Changing a nanobody at its interface with a bacterial phosphoheptose isomerase

Target sequence: MKKTYCFDIDGVVCSNTEGEYQNAIPDNSVILKINKLYHEGHKIILFTARGSVTGIDWKEITKKQMHDWQVNYHELLFGKPFADIYIDDKAINSLDWIKEN

Starting nanobody: QVQLQESGGGLVQTGGSLRLSCKASGRTFSRLAMAWSRQAPGKQREFVASISKDGGITYYSGSVKGRFTVSRDNAKETVYLQMNDLKPEDSAVYYCAAVEIDDDETGPRQAIYWGRGTQVTVSS

A model of the two together, with the target as the first chain:
Amino acid sequence: MKKTYCFDIDGVVCSNTEGEYQNAIPDNSVILKINKLYHEGHKIILFTARGSVTGIDWKEITKKQMHDWQVNYHELLFGKPFADIYIDDKAINSLDWIKEN
Amino acid sequence: QVQLQESGGGLVQTGGSLRLSCKASGRTFSRLAMAWSRQAPGKQREFVASISKDGGITYYSGSVKGRFTVSRDNAKETVYLQMNDLKPEDSAVYYCAAVEIDDDETGPRQAIYWGRGTQVTVSS
């Protein structure tokens, strides 16, 4: 059954750099699992808080990183509110998610 | 704590080759994903290459793909960057990085460690 998955970028697809996004290192295991979902026909959305506090436009570097890291996705969305904690009935912690088969 | 020590930088002519090494210590190396980044004077640091902890998955920046090869030797606790067909625009300080996911009683955490860098200079 097809689902829509919405992934954060920093701390999920790549390391969290606390705003120094040029220093991000891709998480190979996460990317592989995202790409598997993509090729199985699921919809992949990337949704990031990059620039939400600062107003800086991070679109070009983010697109280059996703291309260089071969991340397959249907949509890349900015404007996610920055928060210390996200509470949602559909959310799962990415580090717990990667441990699943 | 992970300690990272890069070596193998130097001066080379355009079209030449260098092999960088990065020795890691302080944690189980086979649990670390490894990467290389570089920073040229007056520019921001940029991603070069990464390799998964088991060595099976590699990623490259488009600017180096086909010319650079990342590899690792877990027995020697070392990651390598073979740089072929070097160009003046490859001149930079090259940094080794390690990513560790630490999962203890407080839950999973991610940590990134950087080396001090090694200078690569490609002359015309």

The site takes in the target's loop residues Ser15, Asn16 and Ala24 to Asp27, with helical residues including Gln22, Asn23, Asn28, Leu32, Trp69, Leu95 and Lys99. The nanobody meets it with its binding loops (CDR1, CDR2 and CDR3) and its framework. Numbering is sequential along each chain and follows no antibody scheme.

All structures here are computer models, and the binding effects are predicted from them, not measured. Every swap is in the nanobody, and each mutant is compared with its parent, the best design so far.

1. What do Gly55Asp and Ile57Gly in CDR2, with Pro108Gly in CDR3, do to the interaction? They are predicted to tighten it, and this mutant becomes the parent. Ile57 lies against the target's Asn28 and Leu32, and Pro108 against its Leu95, whereas the glycines only graze Asn28 and Leu95. Asp55 finds no steady partner, but the binder's Tyr59 gains a hydrogen bond to Asn28. Less bulk may let CDR2 settle better, though no single swap can take the credit.

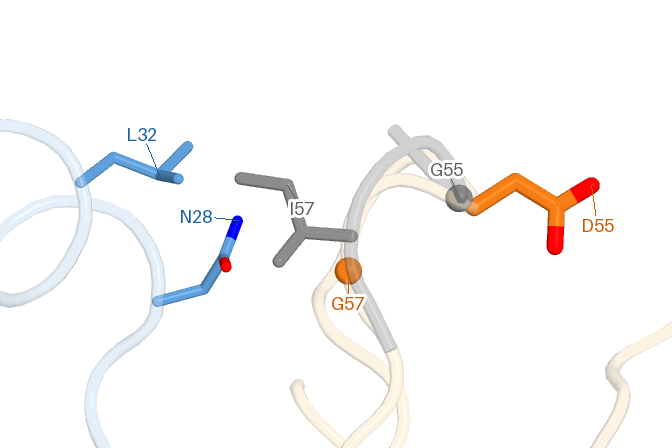
Ile57Gly and Gly55Asp near the target's Asn28 and Leu32, with old side chains gray, new ones orange and target residues blue. Each close-up shows one of several predicted models, with close polar atoms joined by dashes; the description keeps to bonds found in a majority of the models.

2. Would Lys53Trp in CDR2 disrupt binding? No, predicted binding looks undisturbed, and the parent stays. Neither the charged lysine nor the aromatic tryptophan holds a steady contact with the target. The binder's Gln110 gains a hydrogen bond to the target's Asp27, to no evident benefit.

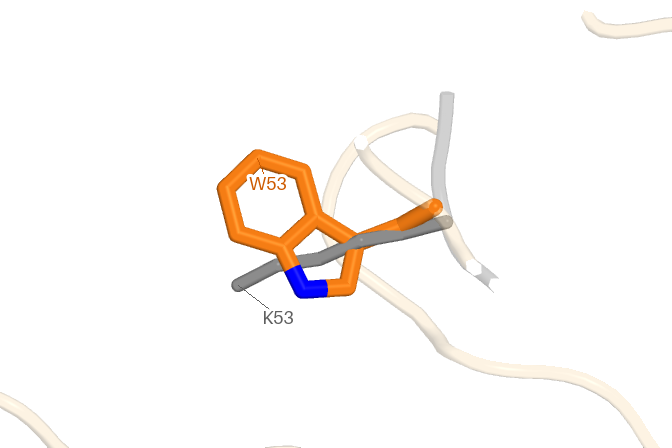
Lys53Trp, with no target residue close enough to draw.

3. Would the nanobody bind better or worse after Arg31Asp in CDR1? Neither, it is expected to bind similarly, so the parent is kept. Position 31 has no lasting target contact with either residue, which probably explains why reversing its charge matters so little. Elsewhere, the binder's Gln110 comes to rest on the target's Ser15.

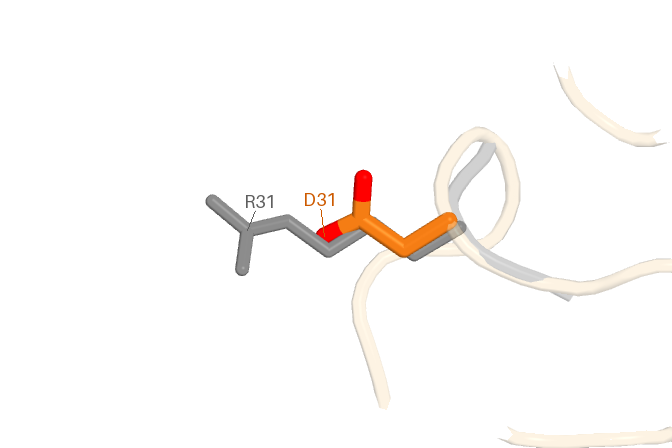
Arg31Asp, with no target residue within drawing range.

4. Could Arg31Asp and Lys53Trp, joined by Ile112Leu in CDR3, give a tighter hold? No, the modelled hold is looser, and the mutant is dropped. Positions 31 and 53 still lack steady contacts. Ile112 sits against the target's Ser15, while leucine, which branches farther from the backbone, only brushes its Asn23 and Ile25. The other swaps are each neutral alone, so suspicion falls on leucine's shape, although it is not tested by itself.

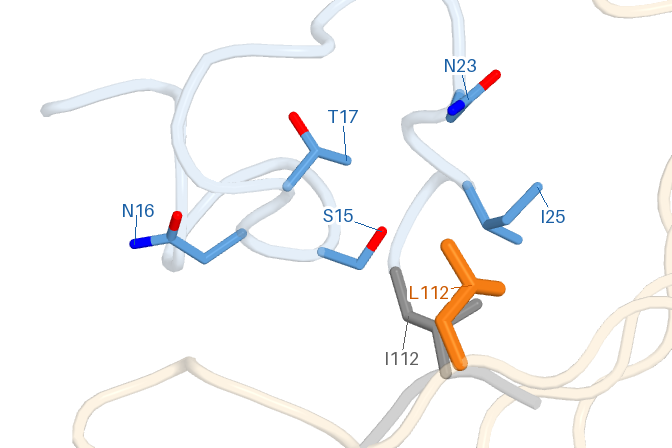
Ile112Leu among the target's Ser15, Asn16, Thr17, Asn23 and Ile25.

5. How does Gly57Arg affect affinity? Predicted affinity falls sharply, and the parent stands. Glycine scarcely reaches the target's Asn28, whereas arginine presses against both Asn28 and Leu32, and the binder's Gln110 also picks up the target's Ser15. More contact is not necessarily better. A long, charged side chain may crowd this spot, or CDR2 may need glycine's backbone freedom.

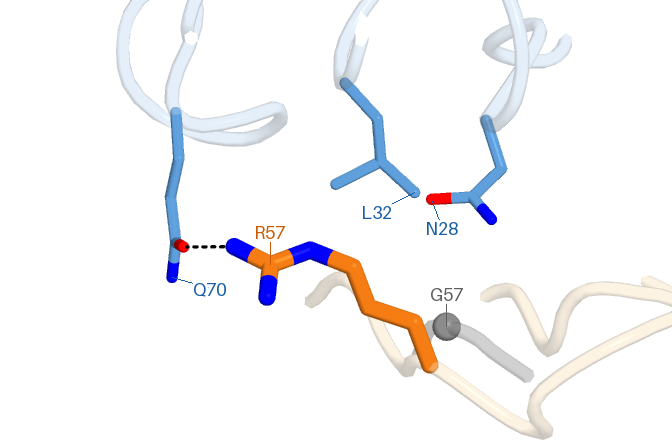
Gly57Arg beside the target's Asn28, Leu32 and Gln70.

6. Are Arg31Thr, Gly57Ile and Gly108Leu bad news for binding? Yes, very bad news in the prediction, and none is kept. The restored Ile57 leans on the target's Asn28, while Thr31 and Leu108 find no steady partner. The binder's Ser50 leaves the target's Pro26, and its Ser61 loses a hydrogen bond to the target's Lys64. Bulk at 57 is a plausible cause, given the arginine result, but is not isolated here.

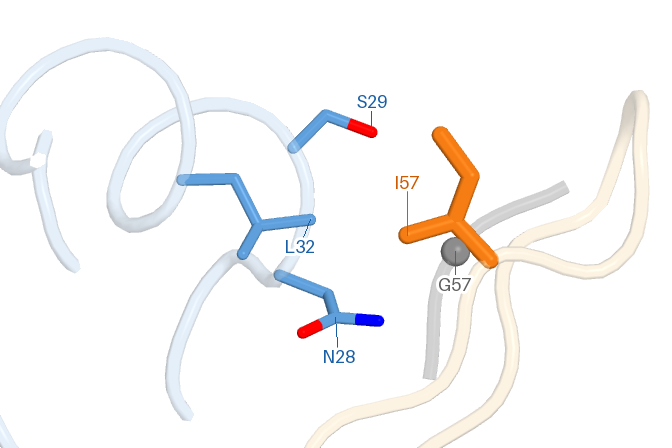
Gly57Ile by the target's Asn28, Ser29 and Leu32, with the parent overlaid on the mutant's pose.

7. What do Ala35Val in CDR1, Gly57Gln in CDR2 and Val99Leu in CDR3 do to the interaction? They loosen it greatly in the model, so the parent remains. The binder's positions 35 and 99 touch the target's Ile25 before and after, and Gln57, like glycine, only skims its Asn28. However, the binder's Ser50 and Tyr59 lose the target's Pro26, and Tyr59 also loses Ile31. The added volume may be prising CDR2 away.

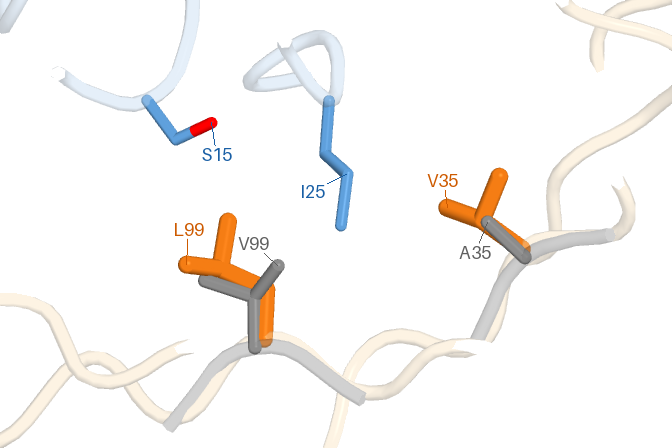
Val99Leu and Ala35Val near the target's Ser15 and Ile25.

8. Would Ser52Met and Tyr59Met in CDR2, with Ala97Leu in CDR3, disrupt binding? Yes, predicted binding is badly disrupted, and the mutant is discarded. No reliable bound arrangement emerges, so only the parent's contacts can be read. There, Ala97 has no steady partner, Ser52 touches the target's Asn28, and Tyr59 spreads over its Pro26, Asn28, Ile31 and Trp69 while hydrogen-bonding to Asn28. Methionine offers neither tyrosine's flat ring nor its hydroxyl, which may be part of the cost.

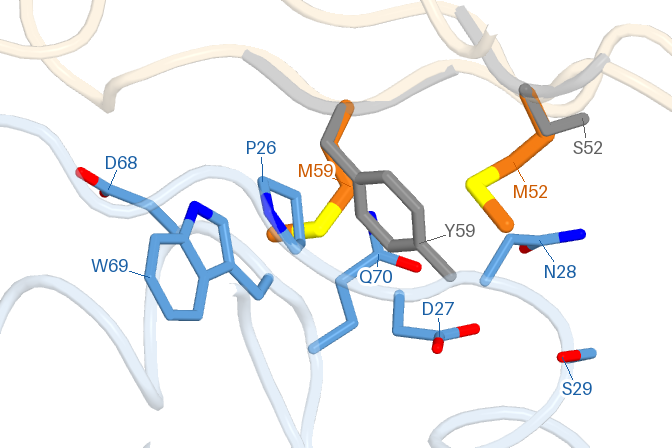
Tyr59Met and Ser52Met overlaid on the parent's pose, near the target's Pro26, Asn28 and Trp69.

9. Would the nanobody bind better or worse after Arg31Asp, Lys53Trp and the CDR3 swap Ala111Lys? Better, by prediction, and all three pass into the new parent. None of these positions holds a steady target contact before or after, so the contacts do not explain the gain. Lys111 is the untried ingredient, but it may depend on its companions.

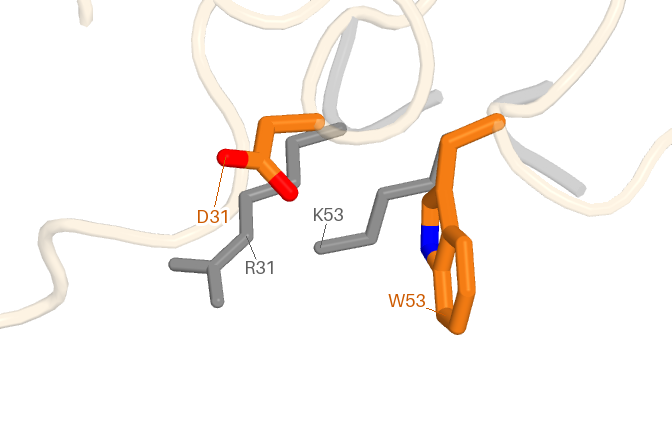
Arg31Asp and Lys53Trp, with no target residue near enough to show.

10. Could Ser52His, Gly57Ser and Tyr59Asn, all in CDR2, give a tighter hold? No, the computed hold is far looser, and the parent is unchanged. The mutant cannot be placed on the target with confidence. In the parent, all three positions meet the target's Asn28. Asparagine can hydrogen-bond, but it is probably too short and polar to replace Tyr59 over the target's Pro26, Ile31 and Trp69, and the other swaps add bulk nearby.

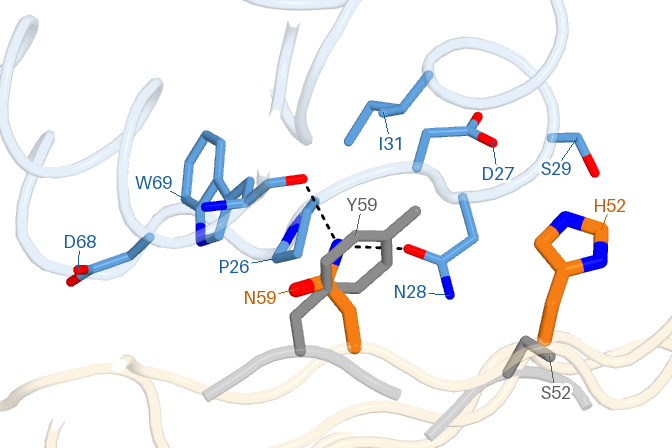
Tyr59Asn and Ser52His near the target's Pro26, Asn28, Ile31 and Trp69.

11. What is the effect of Gly108Leu alone on affinity? Predicted affinity increases, making this the new parent. Gly108 has no steady contact in the outgoing parent, but leucine packs against the target's Leu95 and Lys99, plausibly suiting the former's hydrophobic side chain and the latter's hydrocarbon stem. The framework adjusts too: the binder's Ser37 hydrogen-bonds to the target's Asn23, Arg45 rests on that asparagine, and Phe47 bonds backbone to backbone with the target's Gln22. The binder gives up contacts from Phe47 to Trp69, Ser50 to Pro26 and Ser61 to Lys64. The same swap appears in mutant 6, so a useful change can hide in a poor combination.

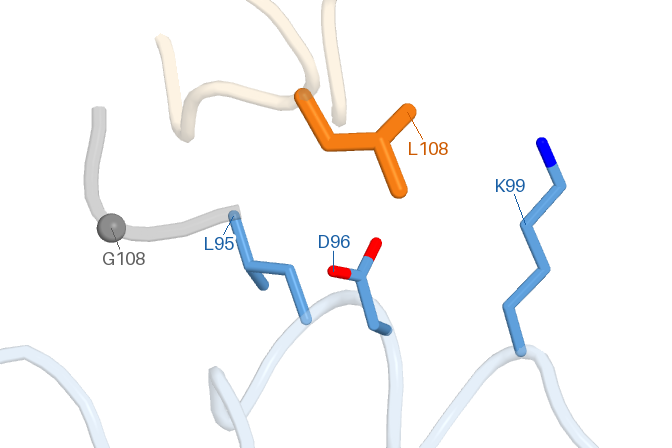
Gly108Leu by the target's Leu95, Asp96 and Lys99, with the earlier binder overlaid on the mutant's pose.

12. Are Ser52Arg and Asp55Asn in CDR2, with Gln110Glu in CDR3, bad news for binding? Yes, the predicted loss is large, and the parent is retained. The model finds no dependable placement. In the parent, Ser52 and Asp55 now hydrogen-bond to the target's Asn28, and Gln110 lies on its Ser15. Arginine may be too large for that polar cluster, and glutamate may be repelled by the target's nearby Asp27.

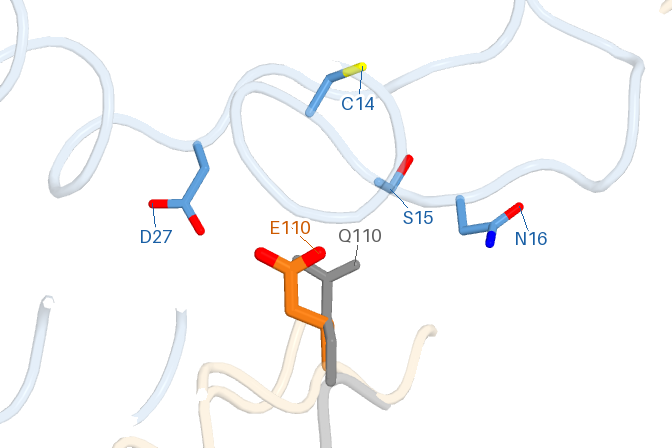
Gln110Glu overlaid on the parent's pose, near the target's Ser15, Asn16 and Asp27.

13. What does Tyr59Leu, with Asp103Tyr and Arg109Leu in CDR3, do to the interaction? The modelled interaction loosens greatly, and the swaps are set aside. Leu59 keeps the target's Pro26 and Trp69 but loses Ile31 and Asn28, having no hydroxyl to bond with. Position 103 trades a faint touch on the target's Lys99 for packing on Leu95, which position 109 stops grazing. The binder shifts, gaining hydrogen bonds to the target's Gln70 but losing framework contacts with its Gln22 and Asn23.

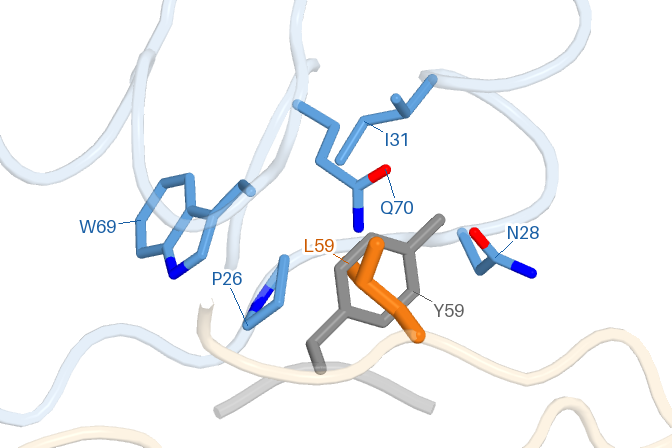
Tyr59Leu among the target's Pro26, Asn28, Ile31, Trp69 and Gln70.

14. Would Tyr59Gly, Ala97Gly and Arg109Ile disrupt binding? Yes, severe disruption is predicted, and the parent carries on. No trustworthy bound structure appears. The parent's Ala97 and Arg109 only brush the target's Ile25 and Leu95, respectively, so stripping away Tyr59's ring and its hydrogen bond to the target's Asn28 seems the likeliest cause.

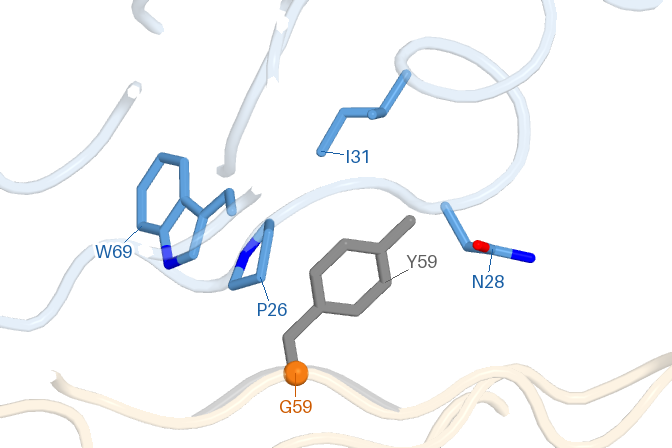
Tyr59Gly overlaid on the parent's pose, by the target's Pro26, Asn28, Ile31 and Trp69.

15. Would the nanobody bind better or worse after Asp55Ser, Ala97Met and Leu108Met? Much worse, the model suggests, so the parent stays. The shorter Ser55 loses the hydrogen bond to the target's Asn28, and Met108 keeps the target's Leu95 but not Lys99. Met97 presses on the target's Asn23 and Ile25, where alanine only skims Ile25. That bulk may be why the binder shifts and loses framework contacts with the target's Gln22 and Asn23.

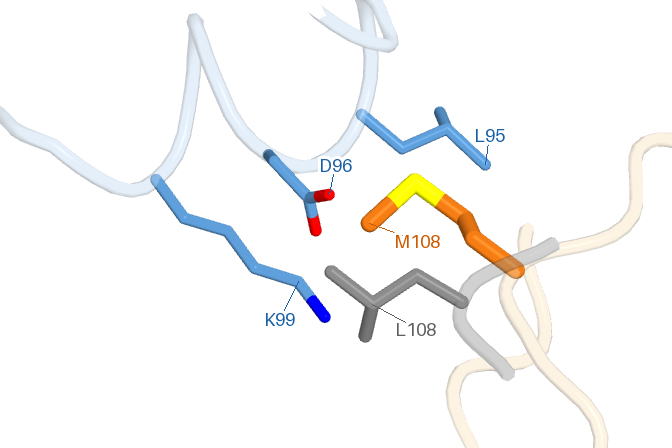
Leu108Met beside the target's Leu95, Asp96 and Lys99.

16. Could Tyr59Leu, Asp103Val and Ile112Arg give a tighter hold? No, a far looser hold is expected, and the mutant is not kept. The nanobody binds in a different arrangement, with Leu59 on the target's Asp68 and Val103 grazing its Lys59 and Lys63. Arg112 hydrogen-bonds to the target's Asn72, whereas the parent's Ile112 sits on Ile25. Losing the tyrosine and putting a charge at a hydrophobic contact could both unseat the binder.

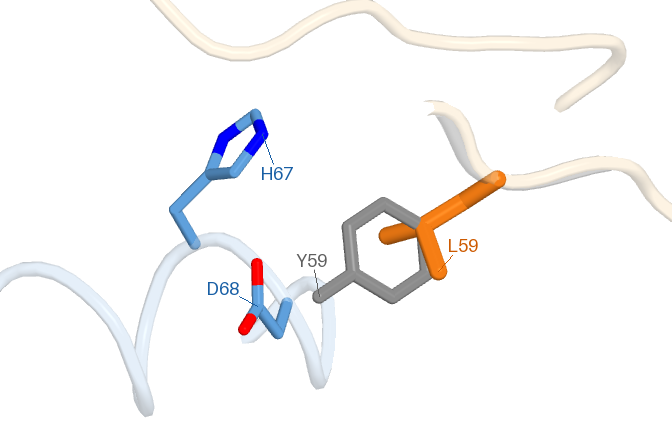
Tyr59Leu near the target's His67 and Asp68, with the parent overlaid on the mutant's pose.

The best design is mutant 11, which carries Arg31Asp, Lys53Trp, Gly55Asp, Ile57Gly, Pro108Leu and Ala111Lys. It is predicted to bind far better than the starting nanobody, and its interface is modelled with confidence.

Final nanobody: QVQLQESGGGLVQTGGSLRLSCKASGRTFSDLAMAWSRQAPGKQREFVASISWDDGGTYYSGSVKGRFTVSRDNAKETVYLQMNDLKPEDSAVYYCAAVEIDDDETGLRQKIYWGRGTQVTVSS

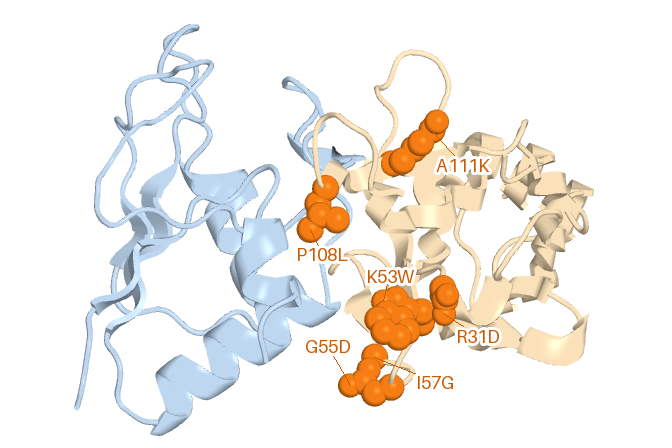
The final complex, with the target pale blue, the nanobody pale orange and side chains that differ from the start as orange spheres.

What does this target want from a binder? The predictions favor an aromatic ring with a hydroxyl at binder position 59, covering the target's Pro26, Ile31 and Trp69 and bonding to Asn28. Every mutant lacking Tyr59 fares far worse, though each carries other swaps too. Beside it, they favor the small, polar Ser52 and Asp55 as partners for Asn28, and no side chain at 57.

The target's Ile25 is met by the binder's hydrophobic Ala35, Phe47, Val99, Ile112 and Trp114, while framework residues 37 and 44 to 47 hold the target's Gln22 and Asn23. Leucine at binder position 108, against the target's Leu95 and Lys99, is the one improvement traced to a single swap. Binder positions 31 and 53 tolerate very different chemistry. The predictions argue against bulk at 57 and, less directly, against enlarging 35, 52, 97 or 99, replacing Ile112, or trading Tyr59 for contacts elsewhere.